# A nanobody against a bacterial ArsR-type helix-turn-helix protein

The surface covered by this nanobody (VHH) was largely helical, with exposed isoleucines lying beside charged side chains. It belonged to a bacterial HTH arsR-type domain-containing protein, possibly represented here by a single domain. All structures and changes in binding came from computation, not from measurement.

Target sequence: MPKRVIKSVADLFGVLSNPIRLQIIILLSEGEKDVKEIHEQLGLSSSNVSQHLAILRTHHLVDLRREGTHVFYKLHTKKVIDVIRKAIELFELELSEAEAIREIIDKVRI

Starting nanobody: QVQLVETGGGLVQAGGSLRLSCATSGFPLSIFRVGWYRQAPGKERELVASITVGGRTKYADSVKGRFTISRDNAKNTISLEMNSLKPDDTAVYYCNIRLLGPPLFENWGQGTQVTVSS

Folding the sequences together gives this model.
Amino acid sequence: MPKRVIKSVADLFGVLSNPIRLQIIILLSEGEKDVKEIHEQLGLSSSNVSQHLAILRTHHLVDLRREGTHVFYKLHTKKVIDVIRKAIELFELELSEAEAIREIIDKVRI
Amino acid sequence: QVQLVETGGGLVQAGGSLRLSCATSGFPLSIFRVGWYRQAPGKERELVASITVGGRTKYADSVKGRFTISRDNAKNTISLEMNSLKPDDTAVYYCNIRLLGPPLFENWGQGTQVTVSS
């Protein structure tokens, strides 16, 4: 059990390690969007966005729904937003520590 | 479309209280650092209070003990409870969101006037 779970969690972080995929996830937290809406809001080509959406879909982070000729994407679960939030909380801790060290350095300088 | 709308400003006598509210839409509030800033005539905009994503609060020295910032991620609202108001608190109050990291993403509301008469 632990090795299979560890592999799966590592794969999830690998998918999340891309800034474009993080931005797509954040956009989709607002609701369903088609590729046009996503690439226009991110200022990226539709082919670039489609490649990242395919990766997200393969790893079960987004679902697609067809309506006529239109394809819409949505988050498979909003729990991925909780993962992103916790990562930001961890990052905020690092920033606080760096700010404290910077203040000490500034006080030692004349 | 990202929107921040402040409400709750107005005229109040010194010693009074006001509660400012900022309604947010078009983004997942829970991943943003939030804050309230104010700008009095002829002065620079200054931080009043902020809350990090992790929930840590920071207050300007001039408002500590009198003001309380809060956020409700489920209701997409940011609030500022202002007690023991002073004429020096007279300003336009703005709510603000920031997504920390390179590049910095930041957005502001249009502001709400708070006027404290002596």
């Amino acid at each position: 059990m632990p090795k299979r779970v560890i592999k799966s969690v590592a794969d999830l972080f690998g998918v999340l390690s891309n800034p474009i995929r993080l931005q797509i996830i954040i956009l989709l937290s607002e609701g369903e969007k088609d590729v046009k809406e996503i690439h226009e809001q991110l200022g990226l080509s539709s082919s670039n966005v489609s490649q990242h959406l395919a990766i997200l879909r393969t790893h079960h982070l987004v679902d697609l729904r067809r309506e006529g000729t239109h394809v819409f994407y949505k988050l498979h679960t909003k729990k991925v937003i909780d993962v992103i939030r916790k990562a930001i909380e961890l990052f905020e801790l690092e920033l606080s520590e760096a700010e404290a060290i910077r203040e000490i350095i500034d006080k030692v300088r004349i | 479309q990202v929107q921040l709308v402040e409400t709750g400003g107005g005229l109040v006598q010194a010693g009074g209280s006001l509660r400012l509210s900022c309604a947010t839409s078009g983004f997942p509030l829970s991943i943003f650092r939030v804050g309230w800033y104010r700008q009095a005539p002829g002065k620079e905009r200054e931080l009043v209070a902020s809350i990090t994503v992790g929930g840590r609060t920071k207050y300007a020295d001039s408002v500590k003990g009198r003001f309380t910032i809060s956020r409700d991620n489920a209701k997409n609202t940011i609030s500022l409870e202002m007690n023991s108001l002073k004429p020096d608190d007279t300003a336009v109050y703005y709510c603000n969101i920031r997504l920390l990291g390179p590049p910095l993403f930041e957005n502001w509301g249009q502001g709400t006037q708070v006027t404290v008469s002596s």

Residues are numbered sequentially along each chain, not by an antibody scheme. Initially, binder Pro28 in CDR1 rested on target Ile26, and binder Ile31 on target Ile26, Arg85 and Ile88. In CDR2, Val53 lay against target Arg85, Ile88 and Glu92, and the backbones of Val53 and Gly54 formed hydrogen bonds to Glu92. Each variant was made from, and compared with, the best design so far, called the parent sequence. All mutations were in the binder.

## CDR3 and the start of CDR1

L100Y replaced a CDR3 leucine that grazed target Phe91 and Leu95. The mutation was predicted to be harmless but brought no gain, and the parent sequence was retained. The tyrosine sat more firmly against both residues, so closer contact here was not enough to improve the design.

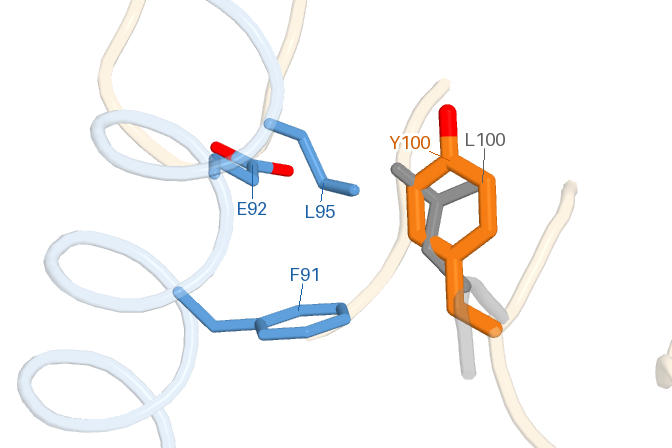
L100Y near target Phe91, Glu92 and Leu95, with the old side chain gray, the new one orange and target residues blue. Throughout, dashed lines are the polar contacts of just the one model drawn; a bond that most other predictions lack is treated as absent in the text.

G26Y put an aromatic ring on a CDR1 glycine that had only slight contact with target Glu30. The variant ranked worse and was set aside. It could not be placed reliably on the target; the ring may have been hard to accommodate in this loop.

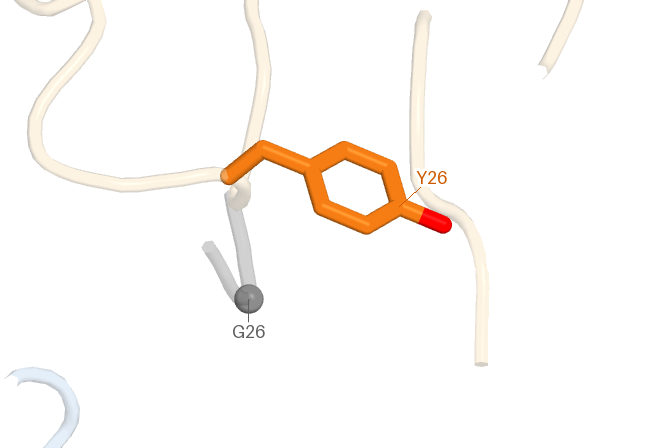
G26Y superposed on the parent's pose, with no target residue close enough to draw.

P28A removed the CDR1 proline that rested on target Ile26. The predicted effect was neutral, leaving the parent sequence unchanged. Alanine only brushed target Ser29 and Ile81, which suggested that the proline ring was dispensable.

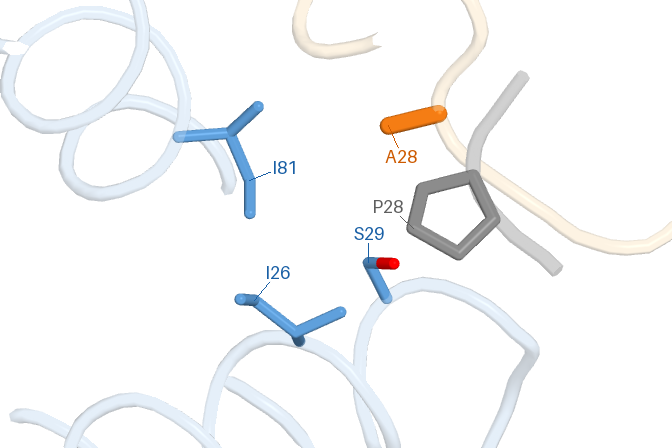
P28A with target Ile26, Ser29 and Ile81.

L104I moved the side-chain branch of a CDR3 leucine that had no consistent contact with the target. The modelled interface improved, and this variant became the parent sequence. Ile104 made light contact with target Leu27, Gln41 and Leu42, while binder Arg56 in CDR2 gained a hydrogen bond to target Ser96. A gain in another loop suggested that the β-branched residue had subtly changed how the nanobody was seated.

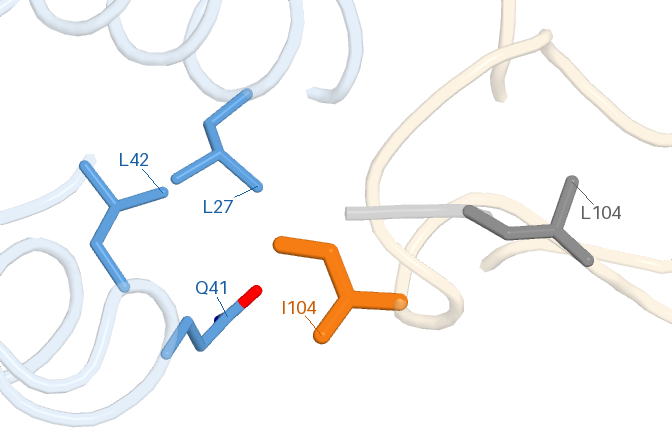
L104I with target Leu27, Gln41 and Leu42, the earlier binder superposed on the new pose.

## Around target Gln23, Ile26 and Ile88

L99V shortened a CDR3 leucine in marginal contact with target Ile26 and Ile88. It underperformed severely in silico and was discarded. No dependable binding mode emerged. Although its contacts were light, leucine may have filled space between the two isoleucines, or supported the loop, in a way that valine could not.

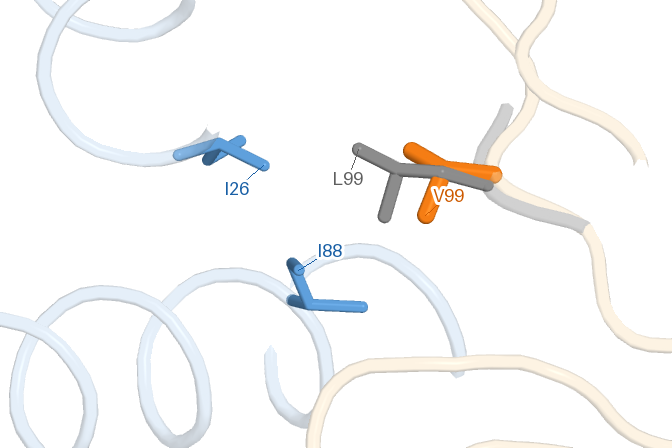
L99V superposed on the parent's pose, with target Ile26 and Ile88.

V53F and F105Y were introduced together. Val53 in CDR2 lay against target Ile88 and Glu92, with its backbone hydrogen bond to the latter, and Phe105 in CDR3 covered target Gln23, Ile26 and Leu27. The pair ranked far worse and was dropped, and its position on the target was uncertain. A ring at 53 could have crowded the helix, or a hydroxyl at 105 could have been ill suited to a mostly nonpolar patch, but the two effects could not be separated.

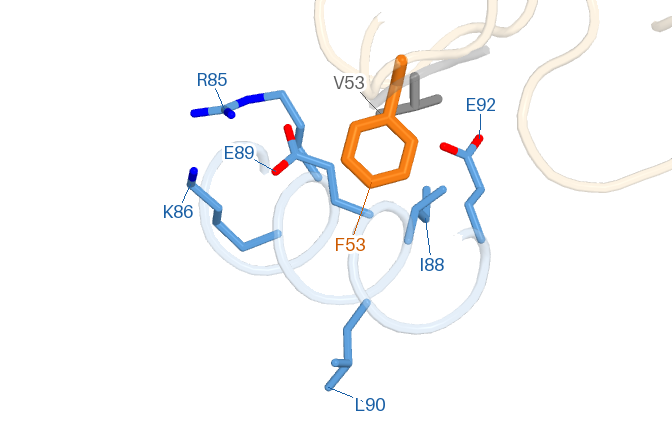
V53F superposed on the parent's pose, with target Arg85, Ile88, Glu89, Glu92 and neighbouring residues.

P28I and P102Y exchanged two prolines. In the current parent sequence, Pro28 sat against target Ser29 and Ile81, whereas Pro102 in CDR3 just reached target Gln23. The combined predicted effect was positive, and both mutations were carried forward. Ile28 kept the proline's partners and added target Lys78, and Tyr102 settled against Gln23, although binder Leu100 lost its packing against target Phe91. Either larger side chain might have helped by covering more surface, so neither could be credited alone.

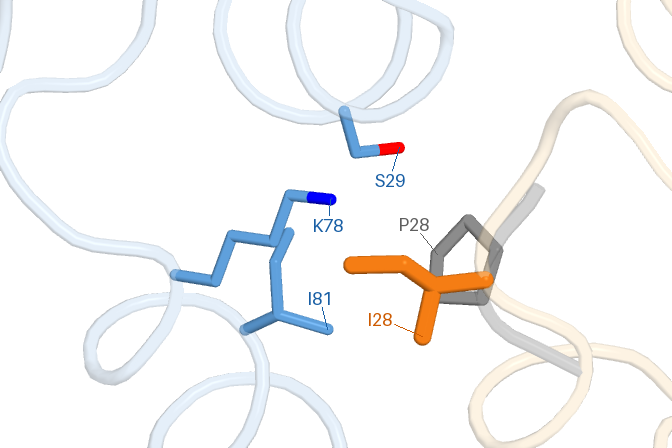
P28I with target Ser29, Lys78 and Ile81.

F27V and V53D altered a CDR1 phenylalanine that skimmed target Ser29 and Glu30, along with the valine lying on target Ile88 and Glu92. Together they were predicted to be very harmful, and neither was kept. The model yielded no trustworthy arrangement of the complex. Aspartate would have put a negative charge beside Glu92 and a hydrophobic isoleucine, but losing Phe27 might equally have unsettled CDR1.

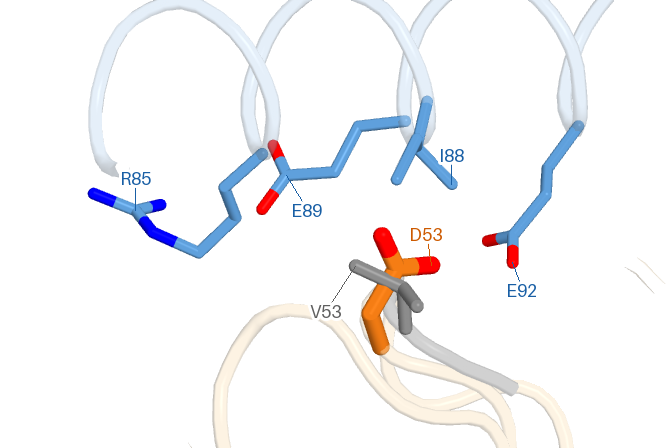
V53D superposed on the parent's pose, with target Arg85, Ile88, Glu89 and Glu92.

F105V took away the ring that covered target Gln23, Ile26 and Leu27. The modelled interface deteriorated sharply, so phenylalanine stayed. The variant had no well-defined placement on the target. Valine is also nonpolar, so the likely problem was that it was too small to span this patch.

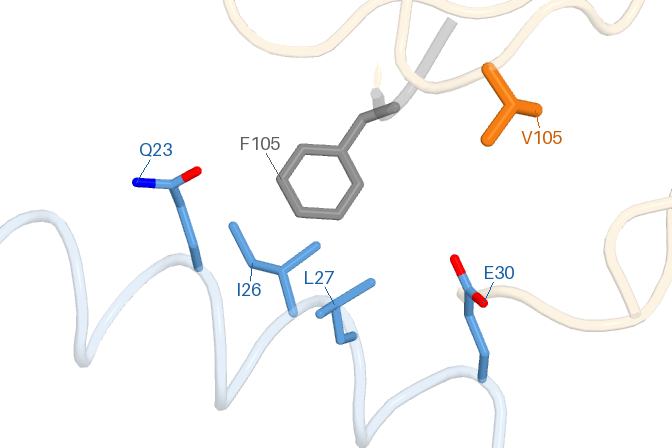
F105V superposed on the parent's pose, with target Gln23, Ile26, Leu27 and Glu30.

## CDR1 and the tip of CDR3

V34A trimmed a valine at the end of CDR1 that made no lasting contact with the target. This variant outperformed the parent sequence in silico and replaced it. Ala34 also stayed clear of the target, but binder Arg56 now lay against target Ser96. The contacts did not readily explain the gain, which may have come from a small rearrangement within the nanobody.

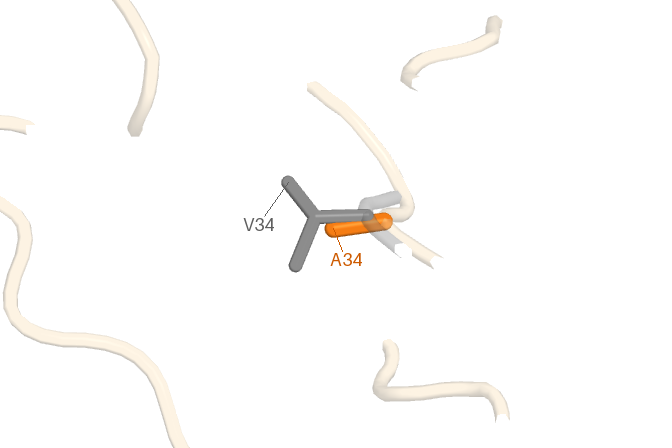
V34A, with no target residue close enough to draw.

S30T added a methyl group to a CDR1 serine that lightly touched target Arg85. The predicted effect was negative, and serine was retained. Threonine actually made fuller contact with Arg85, so the contacts left the decline unexplained.

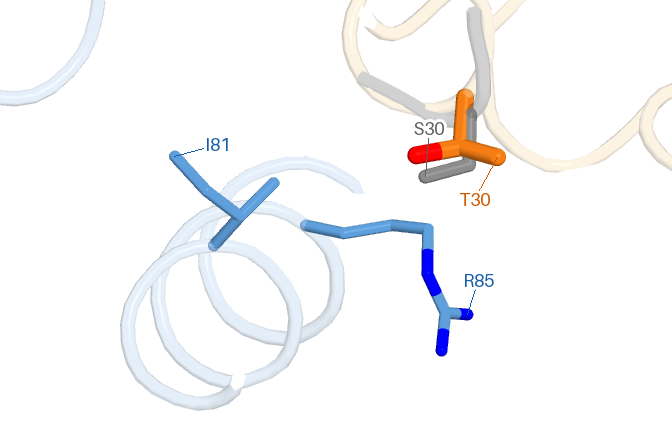
S30T with target Ile81 and Arg85.

Y102S swapped the CDR3 tyrosine resting on target Gln23 for a small polar residue. The variant ranked worse and was not pursued. Ser102 made no steady contact, although binder Ile104 moved more firmly against target Leu42. The ring therefore appeared to contribute, probably by lying against the glutamine side chain, though this did not establish its share of the earlier double mutation's gain.

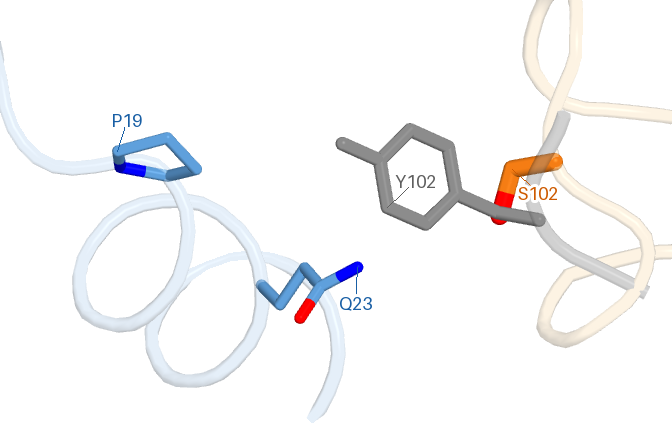
Y102S with target Pro19 and Gln23.

G26K placed a positive charge at the glycine bordering target Glu30. It was predicted to be harmless, with no advantage, and the parent sequence stood. Lysine brushed target Ser29, Glu30 and Gly31 without forming a salt bridge. Binder Phe27, Phe32 and Leu100 gained packing against target Glu30, Ile26 and Phe91, respectively, while binder Val2, Ile28 and Thr52 lost theirs against target Glu30, Ser29 and Glu92. These shifts may have cancelled out, and the flexible lysine was apparently easier to accommodate than tyrosine.

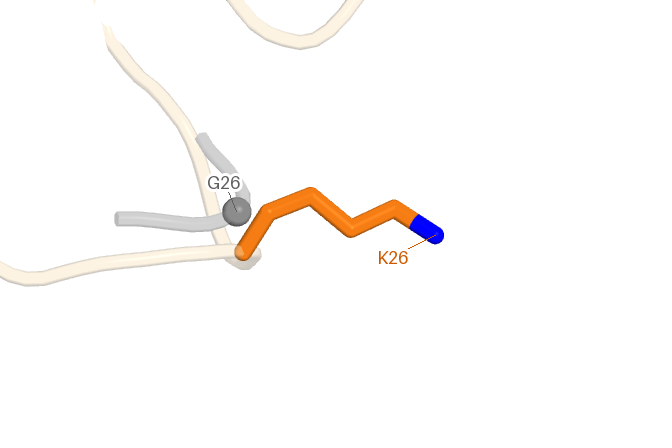
G26K, with no target residue close enough to draw.

## CDR2 and CDR1 along the target helices

R56I replaced the CDR2 arginine that lay against target Ser96 and formed a salt bridge with target Glu99. The variant ranked far worse and was rejected. Ile56 had no stable contact with the target, and a new contact between binder Val53 and target Arg85 did not compensate. This polar, acidic stretch of helix probably called for the length and positive charge of arginine.

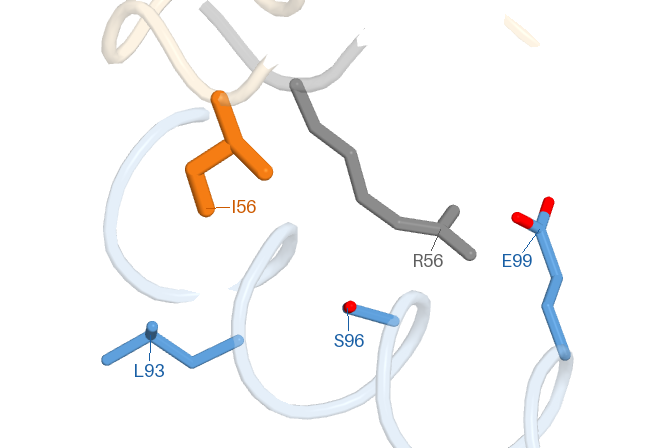
R56I with target Leu93, Ser96 and Glu99.

V53R introduced a long, basic side chain in place of the valine on target Ile88 and Glu92. The predicted effect was strongly negative, and valine was kept. The complex could not be modelled with confidence, despite the opposite charge offered by Glu92. This mutation isolated position 53 and, in keeping with the two earlier pairs, suggested a snug site suited to a compact, nonpolar residue.

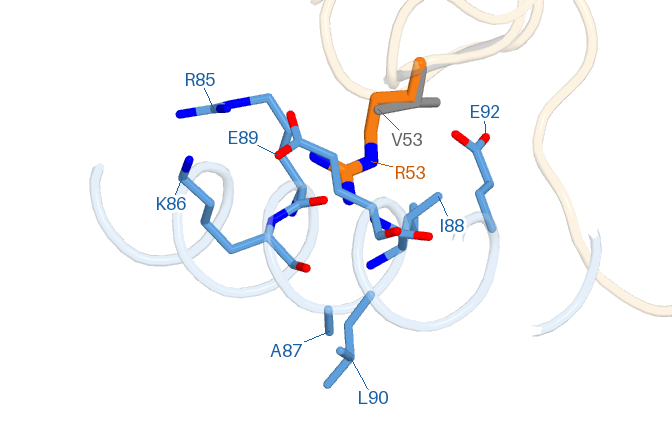
V53R superposed on the parent's pose, with target Arg85, Ile88, Glu89, Glu92 and neighbouring residues.

G26R and I28P changed the glycine near target Glu30 and restored proline in place of the isoleucine contacting target Ser29, Lys78 and Ile81. The modelled interface deteriorated, and both mutations were left out. Arg26 merely grazed Ser29 and Glu30, and Pro28 retained Ser29 and Ile81 but lost Lys78. Binder Phe27 took over from binder Val2 against Glu30. The lost Lys78 contact was a plausible cause, but the arginine could also have been responsible.

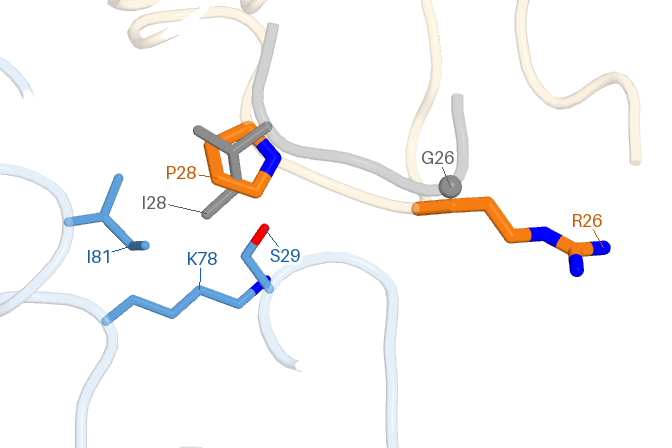
I28P and G26R, with target Ser29, Lys78 and Ile81.

## The interface as a whole

The best design carried P28I, V34A, P102Y and L104I. It ranked far better than the starting nanobody, although its predicted interface was only moderately confident.

Final nanobody: QVQLVETGGGLVQAGGSLRLSCATSGFILSIFRAGWYRQAPGKERELVASITVGGRTKYADSVKGRFTISRDNAKNTISLEMNSLKPDDTAVYYCNIRLLGYPIFENWGQGTQVTVSS

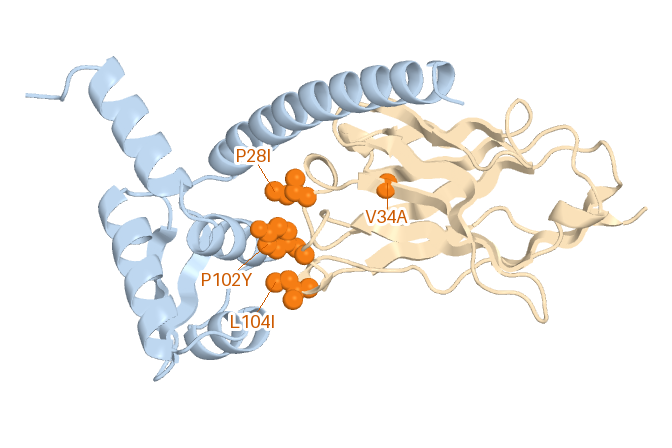
The final complex, with the target pale blue, the binder pale orange and side chains that differ from the start shown as orange spheres.

Against this target, the predictions favored nonpolar side chains of well-matched size. These were binder Phe105 over target Gln23, Ile26 and Leu27, Leu99 near target Ile26 and Ile88, and compact Val53 on target Ile88 and Glu92. Binder Ile31 also lay on target Ile26 and Arg85 but was never varied.

In the model, CDR2 met the acidic part of the surface. Thr52 and the backbones of Val53 and Gly54 formed hydrogen bonds to target Glu92, and Arg56 and Lys58 formed salt bridges with target Glu99. Of these two basic residues, only Arg56 was tested, and it was strongly preferred over isoleucine. The predictions also favored Tyr102 against target Gln23, in combination with Ile28 beside target Lys78 and Ile81, as well as Ile104 and Ala34, whose benefits may have been indirect.

The changes to avoid, according to the predictions, were shrinking Leu99, Tyr102 or Phe105, removing the charge at 56, and placing a large or charged residue at 53. Tyrosine at 26 and threonine at 30 were also disfavored, and closer contact alone, as at 30 and 100, did not bring better predicted binding.